The target is a bacterial CENP-V/GFA domain-containing protein, or possibly one domain of it. The site in question spans several strands, their neighbouring loops and a little helix, and the binder is a nanobody.

Target sequence: MFNAECHCGNVKLAAKEPPPSLTSCDCSICNRMGALWAYYLSESVEIETSHTNFASYSWGEKSIDFHHCTNCGCVTHYTSIQENGDRLTAINARMASPADIDSIPVRRFDGAVSWKYLDDTNA

Starting nanobody: QVQLVESGGALVQPGGSLRLSCAASGFTSSNPYMRWYRQAPGKEREWVAGMSSGGSTISYEDSVKGRFTISRDDARNTVYLQMNSLKPEDTAVYYCNVIDIRPYWGQGTQVTVSS

Predicted starting complex, target first:
């Protein structure tokens, strides 16, 4: 079980599978957010929120909606729809306890230029 | 390009065993975390087990712990799911999968547990 929440607790996310790795993307929006993404099928993520407690932001040619808590401002997750119809939810693992993510490997993704993982596996 | 091909699905009796295989190709030298999902008729896909290259990260869904074992043969670029003590509720199409920024799926292999 993997649990994450915004700082004020209004947006809570849970997945049964622990994240096997985290993605650090260097595109302009992800870099500014400082997020570490854990990817799931959306049907595998439970989201609990007080009513109207988060909003979304879409950017560029938009296939991705970033969600944040309207009270504390934390970016909790993003959602996307894949070409094959799958819906993905990327949980921002910074919303989890540091102890829960300290041992999870971080993979770097070059979102700014090549759109590829930088698979230097010595990390 | 990435391809994932499952095999080994069969009809077995309750209490029986099967070993599923997922042959992978098109991966770079880094190998992402590989998963097994299953989908029973009329239900959503559910995660079953996952394993990283080299076996450093292994995880199981609670209902299969102690009955299913995931393993990996890096020389064959293949991930296995050993399923023991099979129950009728294990009946499903089993999929091999990688989910990072985008998902990769195999075609699935049917497991049926019935007398």
């Amino acid at each position: 079980m993997f649990n994450a929440e915004c700082h004020c607790g209004n947006v809570k996310l849970a997945a049964k599978e622990p994240p096997p790795s985290l993605t650090s993307c260097d595109c302009s929006i992800c870099n500014r957010m400082g997020a570490l993404w854990a990817y799931y099928l959306s049907e595998s993520v439970e989201i609990e929120t007080s009513h109207t407690n988060f909003a979304s932001y879409s950017w560029g040619e938009k296939s991705i909606d970033f969600h944040h808590c309207t009270n504390c401002g934390c970016v909790t997750h993003y959602t996307s729809i894949q070409e094959n119809g799958d819906r993905l939810t990327a949980i921002n693992a910074r919303m989890a306890s540091p102890a829960d993510i300290d041992s999870i490997p971080v993979r770097r993704f070059d979102g700014a230029v090549s759109w590829k993982y930088l698979d230097d596996t010595n990390a | 390009q990435v391809q994932l091909v499952e095999s080994g699905g069969a009809l077995v009796q309750p209490g029986g065993s099967l070993r599923l295989s997922c042959a992978a190709s098109g991966f770079t030298s880094s190998n992402p975390y590989m998963r097994w999902y299953r989908q029973a008729p009329g239900k959503e896909r559910e995660w079953v087990a996952g394993m990283s290259s080299g076996g450093s990260t292994i995880s199981y869904e609670d209902s299969v712990k102690g009955r299913f074992t995931i393993s990996r043969d890096d020389a064959r670029n293949t991930v296995y799911l050993q399923m023991n003590s099979l129950k009728p509720e294990d009946t499903a199409v089993y999929y091999c999968n990688v989910i990072d920024i985008r998902p990769y799926w195999g075609q699935g292999t049917q497991v049926t547990v019935s007398s």

Numbering runs sequentially along each chain, with no antibody scheme. Nothing here has been measured: a model predicts every structure and every change in binding. Each design mutates the best nanobody so far, the incumbent, and is compared with it.

What happens with I101L and P103R in CDR3? The binder's I101 lies against target Y39, F109, W115 and Y117, and P103 against Q82 and L88. Computed binding goes down sharply, and the model cannot place the nanobody reliably. A charged arginine may suit L88 poorly, though the two mutations cannot be separated here.

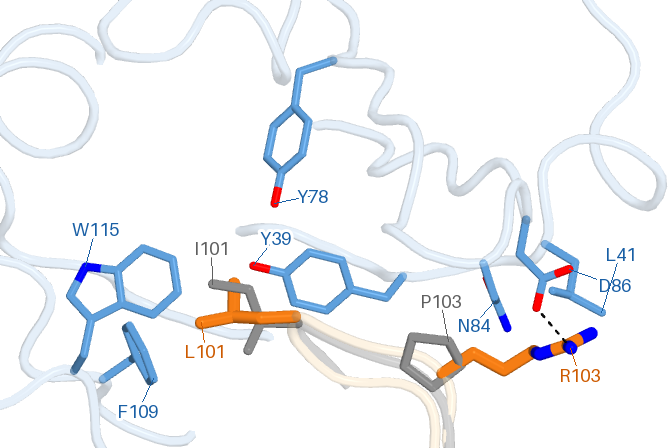
I101L and P103R near target Y39, F109 and W115, with old side chains gray, new ones orange and target residues blue. Dashes in these pictures mark polar contacts in a single prediction; a bond that most other predictions lack is treated as absent in the text.

How about Y33R with D100A? In CDR1, Y33 rests on target P20, while CDR3's D100 touches Y117 and forms a salt bridge with R107. This is a far poorer predicted binder, with no trustworthy pose. Giving up both a ring against proline and a charge pair plausibly costs too much.

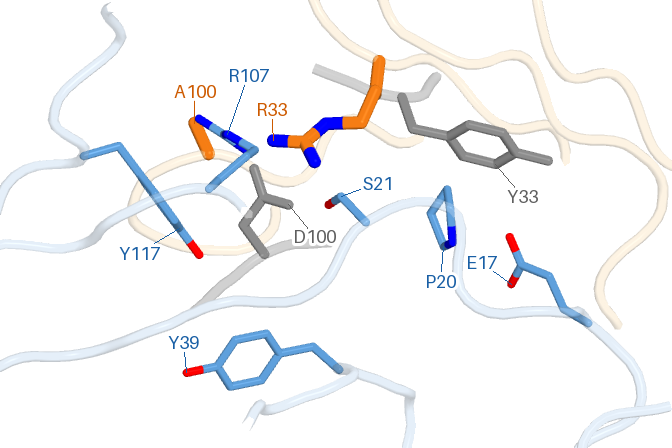
Y33R and D100A laid onto the earlier pose, near target P20, R107 and Y117.

Suppose CDR3 takes D100F, I101D and P103H, replacing the residues that meet target R107, the aromatic cluster and L88, respectively? Predicted binding is much weaker, and no dependable pose emerges. One suspect is D101, since burying a carboxylate among aromatic rings strips away its water.

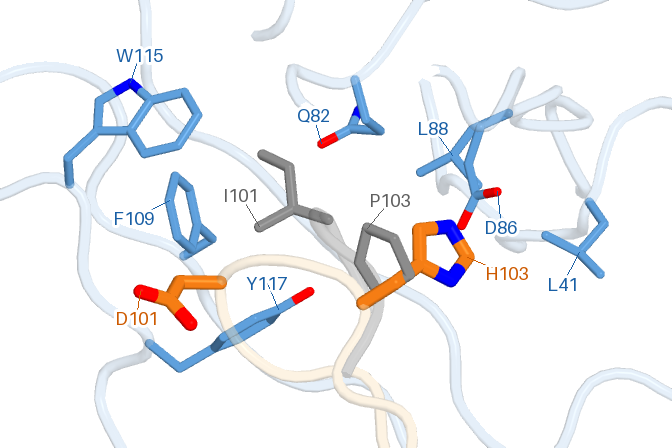
I101D and P103H laid onto the earlier pose, near target L88, F109 and W115.

What do S30D and P103I do? S30 in CDR1 only grazes target D119, and P103 sits on Q82 and L88. The pair is predicted to improve binding and becomes the incumbent. D30 has no lasting partner, while I103 keeps both contacts, adds L41 and makes a backbone hydrogen bond to Q82. That makes isoleucine the likelier contributor: it offers a branched nonpolar side chain and the backbone NH that proline lacks.

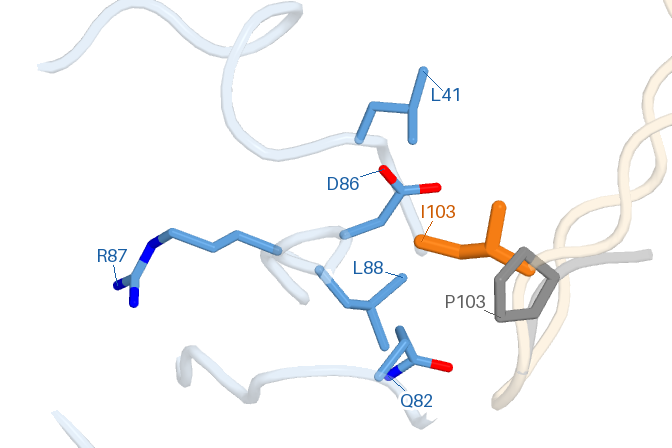
P103I beside target L41, Q82 and L88.

Next, what of S29A, Y33V and D100Y? In the new incumbent, S29 brushes target D120, Y33 covers P20 and hydrogen-bonds to E17, and D100 leans on Y117. Computed binding falls steeply. A29 packs on D120, V33 and Y100 keep P20 and Y117, and binder S52 reaches P20. The lost bond to E17 and the missing negative charge near R107 may outweigh that packing.

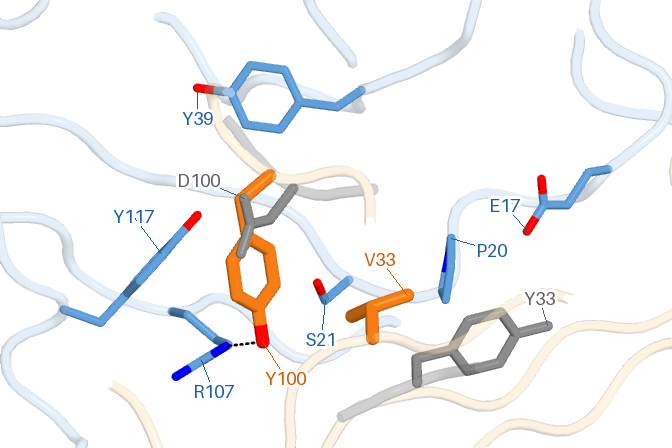
D100Y and Y33V near target E17, P20 and Y117.

Where do S29H, P32L and R35I take CDR1? S29 skims target D120, P32 has no regular contact, and R35 forms a salt bridge with E17. The mutations are expected to reduce affinity. H29 gains packing and a hydrogen bond with R107, but neither L32 nor I35 engages the target, and binder Y33 and W47 both lose E17. Releasing that glutamate is the probable cost.

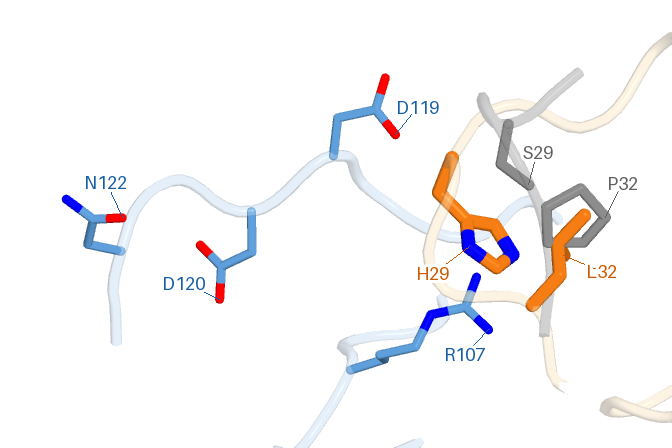
S29H and P32L near target R107, D119 and D120.

And N31W, Y33N and D100F? N31 stays clear of the target, Y33 meets E17 and P20, and D100 meets Y117. Predicted binding is weaker. W31 grazes R107, N33 holds P20 and hydrogen-bonds to S21, and F100 lies on Y39 and Y117. Binder R35 also bonds to the backbone of target Y39, and binder S52 and T57 reach P20. Evidently, added contacts need not make up for the side chains replaced.

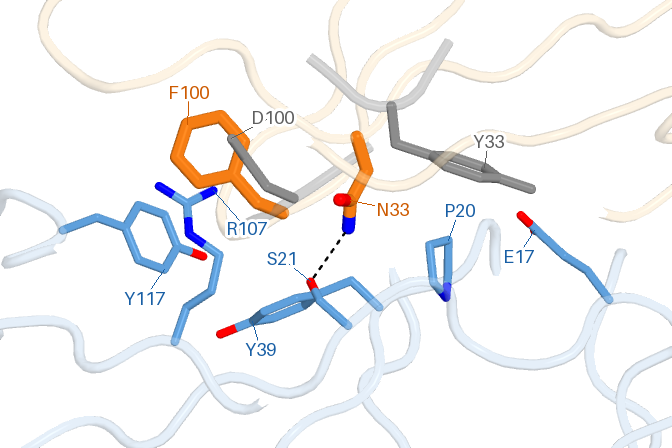
D100F and Y33N near target P20, S21, Y39 and Y117.

What about N31T and D100V, where N31 has no steady partner and D100 touches target Y117? Computed binding goes down. T31 remains unengaged and V100 still touches Y117, so the contacts leave this unexplained. Aspartate may matter for its charge or for the loop's shape.

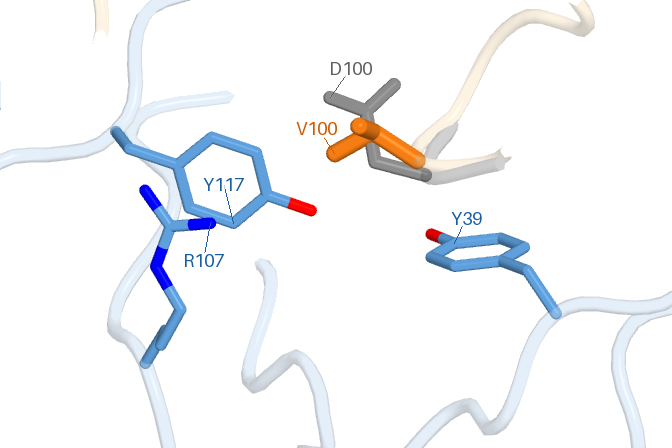
D100V near target Y39, R107 and Y117.

How does CDR3 respond to I99M and R102L? I99 lies on target Y39, Y40 and L41, and R102 on W115. This is a better predicted binder, and it takes over as incumbent. M99 touches Y40, L41 and now L88, and L102 keeps W115, although binder Y33 loses its bond to E17. Flexible methionine may reach further across the nonpolar surface, while leucine covers tryptophan without bringing a charge. Either could be responsible.

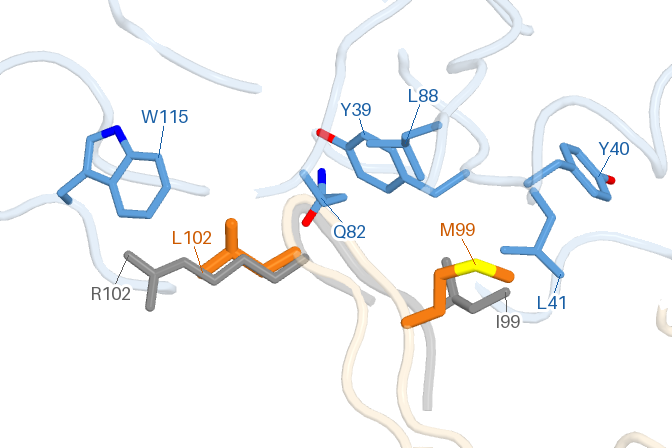
I99M and R102L near target Y40, L41, L88 and W115.

Now, what follows from S53F, M99L and D100W? S53 in CDR2 has no steady contact, M99 spans target Y40, L41 and L88, and D100 here pairs with R107 and touches Y117. They are predicted to impair binding severely. F53 finds no partner, L99 adds Y39, binder T57 reaches P20, and W100 spreads over Y39, F109, W115 and Y117. The tryptophan sacrifices the salt bridge and may compete for the rings that binder I101 uses.

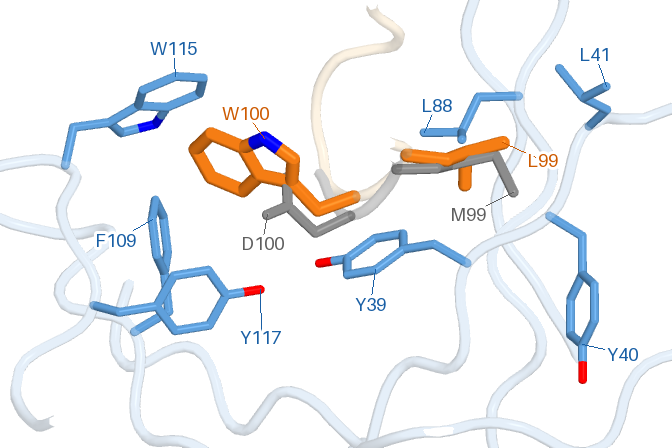
M99L and D100W near target Y39, L41, F109, W115 and Y117.

What comes of P32I, S52G and I101L? Neither P32 nor CDR2's S52 steadily touches the target, while I101 meets Y39, F109 and W115. Predicted binding is stronger, giving a new incumbent. I32 and G52 stay out of contact, but L101 adds Y117 and a backbone hydrogen bond to Q82, and binder T57 settles on P20. Leucine may fit the cluster better, though the other mutations could help indirectly. Its earlier loss alongside P103R therefore looks more like a problem with arginine or with that background.

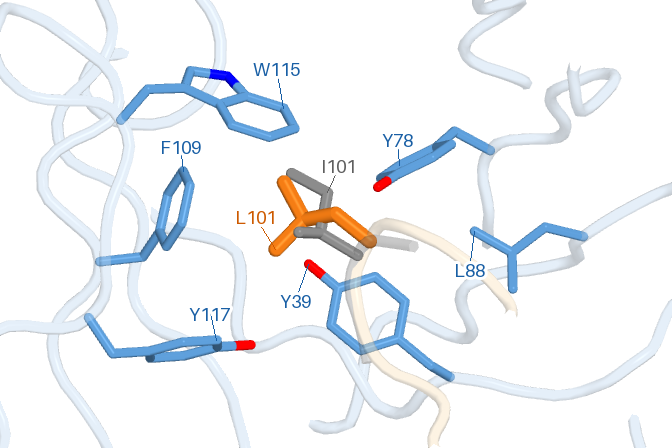
I101L among target Y39, F109, W115 and Y117.

Consider M99I, L101I and I103V: what do they change? M99 covers target Y39, Y40, L41 and L88, L101 fills the aromatic cluster, and I103 meets Q82 and L88. Affinity is expected to drop. I99 loses Y40 and L88, I101 loses Y117 and the Q82 bond, V103 trades L88 for L41, and binder D100 leaves Y39. Side chain length and branching seem to matter even among nonpolar residues.

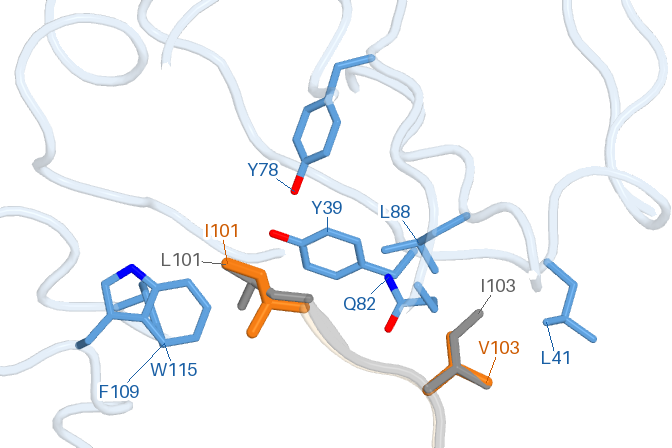
L101I and I103V near target Y39, L41, Q82 and L88.

What would S29V, M99F and L102P do? S29 brushes target R107 and D119, M99 lies across the patch around L41, and L102 rests on W115. Computed binding plunges, leaving no credible pose. A rigid ring at 99 might crowd the patch, or proline might distort CDR3.

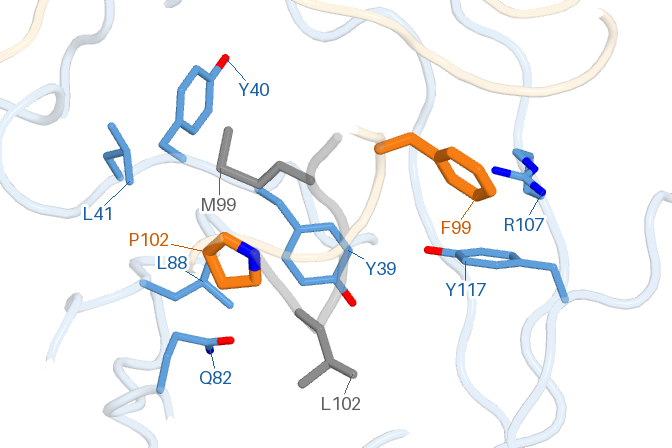
M99F and L102P laid onto the earlier pose, near target Y39, Y40, L41 and L88.

How do T57Y, D100S and I103V fare? T57 in CDR2 touches target P20, D100 touches Y39 and Y117, and I103 holds Q82 and L88. The result is a much poorer predicted binder whose placement is uncertain. Three contact points change together, so the cause remains open.

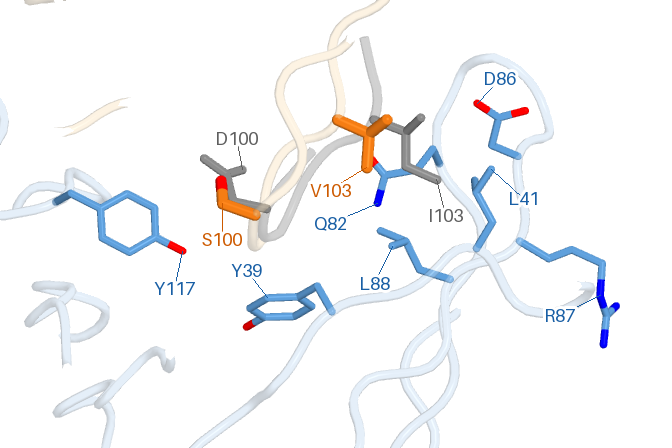
I103V and D100S near target Y39, Q82, L88 and Y117.

What if Y33H and D100N replace the tyrosine on target P20 and the aspartate on Y39 and Y117? Predicted binding is far weaker. The nanobody shifts, bringing H33 against W115 and leaving N100 without a steady partner. Asparagine is nearly aspartate's shape, which hints that charge matters, but histidine could share the blame.

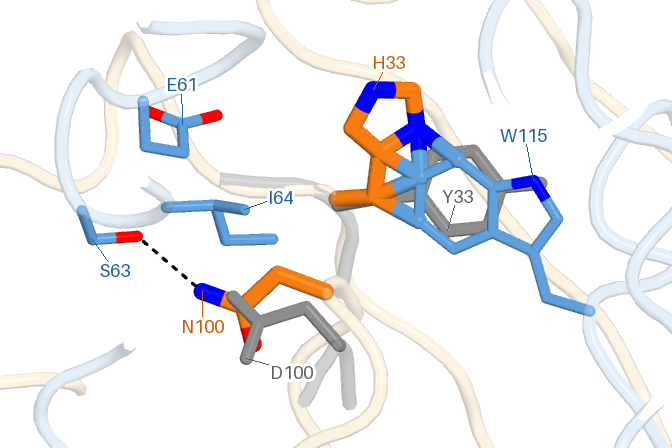
D100N and Y33H, with the old binder laid onto the new pose, near target E61, S63, I64 and W115.

And if the mutations are L101P and I103V? L101 meets the target's four clustered rings, I103 reaches L88, and both bond to Q82. They are predicted to impair binding. P101 keeps only Y39 and F109, V103 keeps only Q82, and binder D100 loses Y39. The smaller side chains probably leave nonpolar surface uncovered.

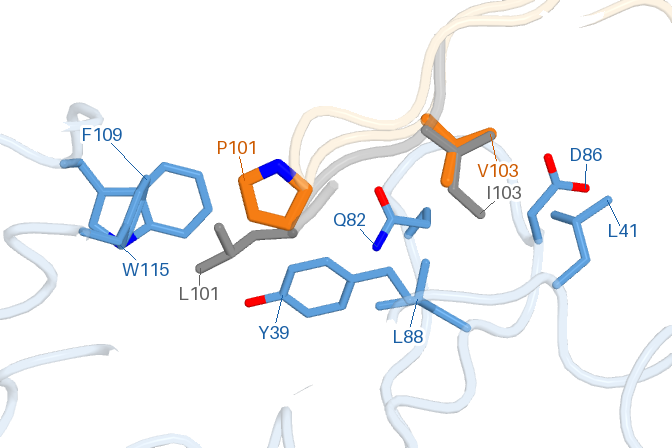
L101P and I103V near target Y39, Q82, L88 and F109.

What becomes of the interface with Y33G and D100N, given that Y33 lies on target P20 and D100 on Y39 and Y117? Computed binding goes down heavily, and no convincing pose remains. Glycine offers P20 no side chain, and the charge at 100 is gone again, so both may contribute.

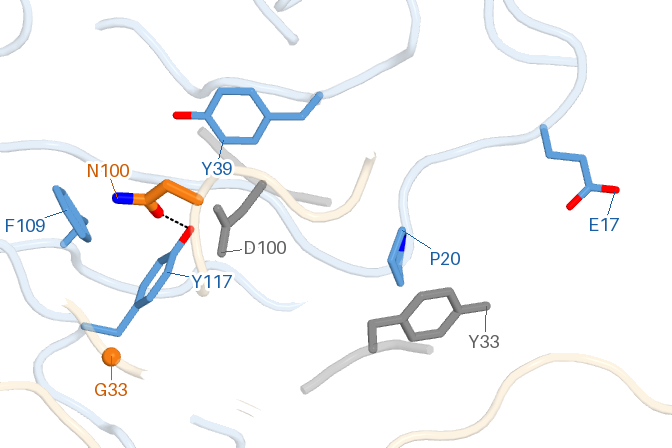
D100N and Y33G near target P20, Y39 and Y117.

How do Y33F and L102D play out, when Y33 touches target P20 and L102 touches W115? They are expected to reduce affinity greatly. F33 keeps P20 and adds S21, binder N31 reaches D119, and binder R35 gains P20 and a bond to Y39's backbone. But D102 leaves W115 and only grazes Q82, while binder D100 loses Y39. Aspartate's poor match to tryptophan seems the likelier cause, though tyrosine's lost hydroxyl may count too.

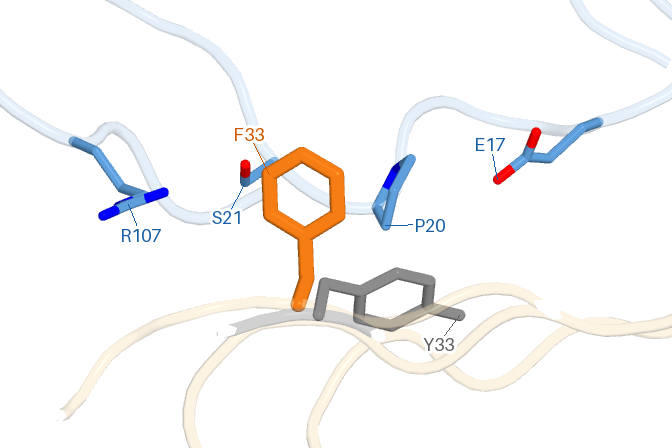
Y33F near target E17, P20 and S21.

The best design overall carries S30D, P32I, S52G, I99M, I101L, R102L and P103I. Its predicted binding is far stronger than the starting nanobody's, and the model is confident of its interface.

Final nanobody: QVQLVESGGALVQPGGSLRLSCAASGFTSDNIYMRWYRQAPGKEREWVAGMGSGGSTISYEDSVKGRFTISRDDARNTVYLQMNSLKPEDTAVYYCNVMDLLIYWGQGTQVTVSS

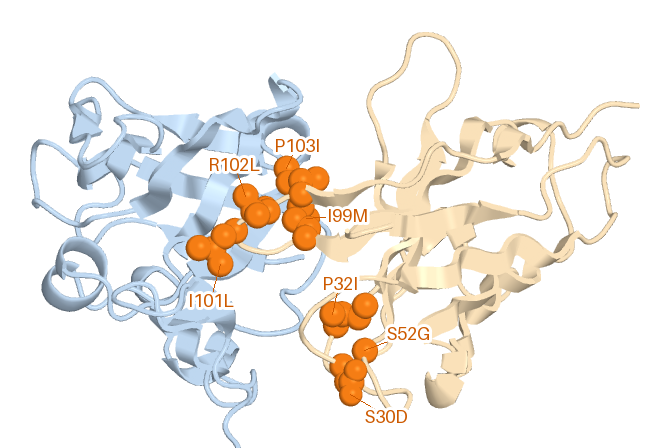
The whole final complex, with the target pale blue, the binder pale orange and side chains that differ from the start as orange spheres.

So what does this target want? The predictions favor a largely nonpolar CDR3: methionine at 99 across target Y39, Y40, L41 and L88, leucine at 101 in the aromatic cluster, leucine at 102 on W115, and isoleucine at 103 on L88, with backbone hydrogen bonds to Q82. They also favor keeping the binder's D100 and Y33, since every design replacing either loses ground, though always alongside other mutations.

Around that core, binder R35 pairs with target E17, and T57 joins Y33 on P20. In the framework, R45 pairs with target E43 and D86, W47 covers K16 and E17, and W105 meets L41 and D86. The predictions argue against charged residues at 101 to 103, proline in that stretch, shortening 103, and trading charge pairs for extra packing.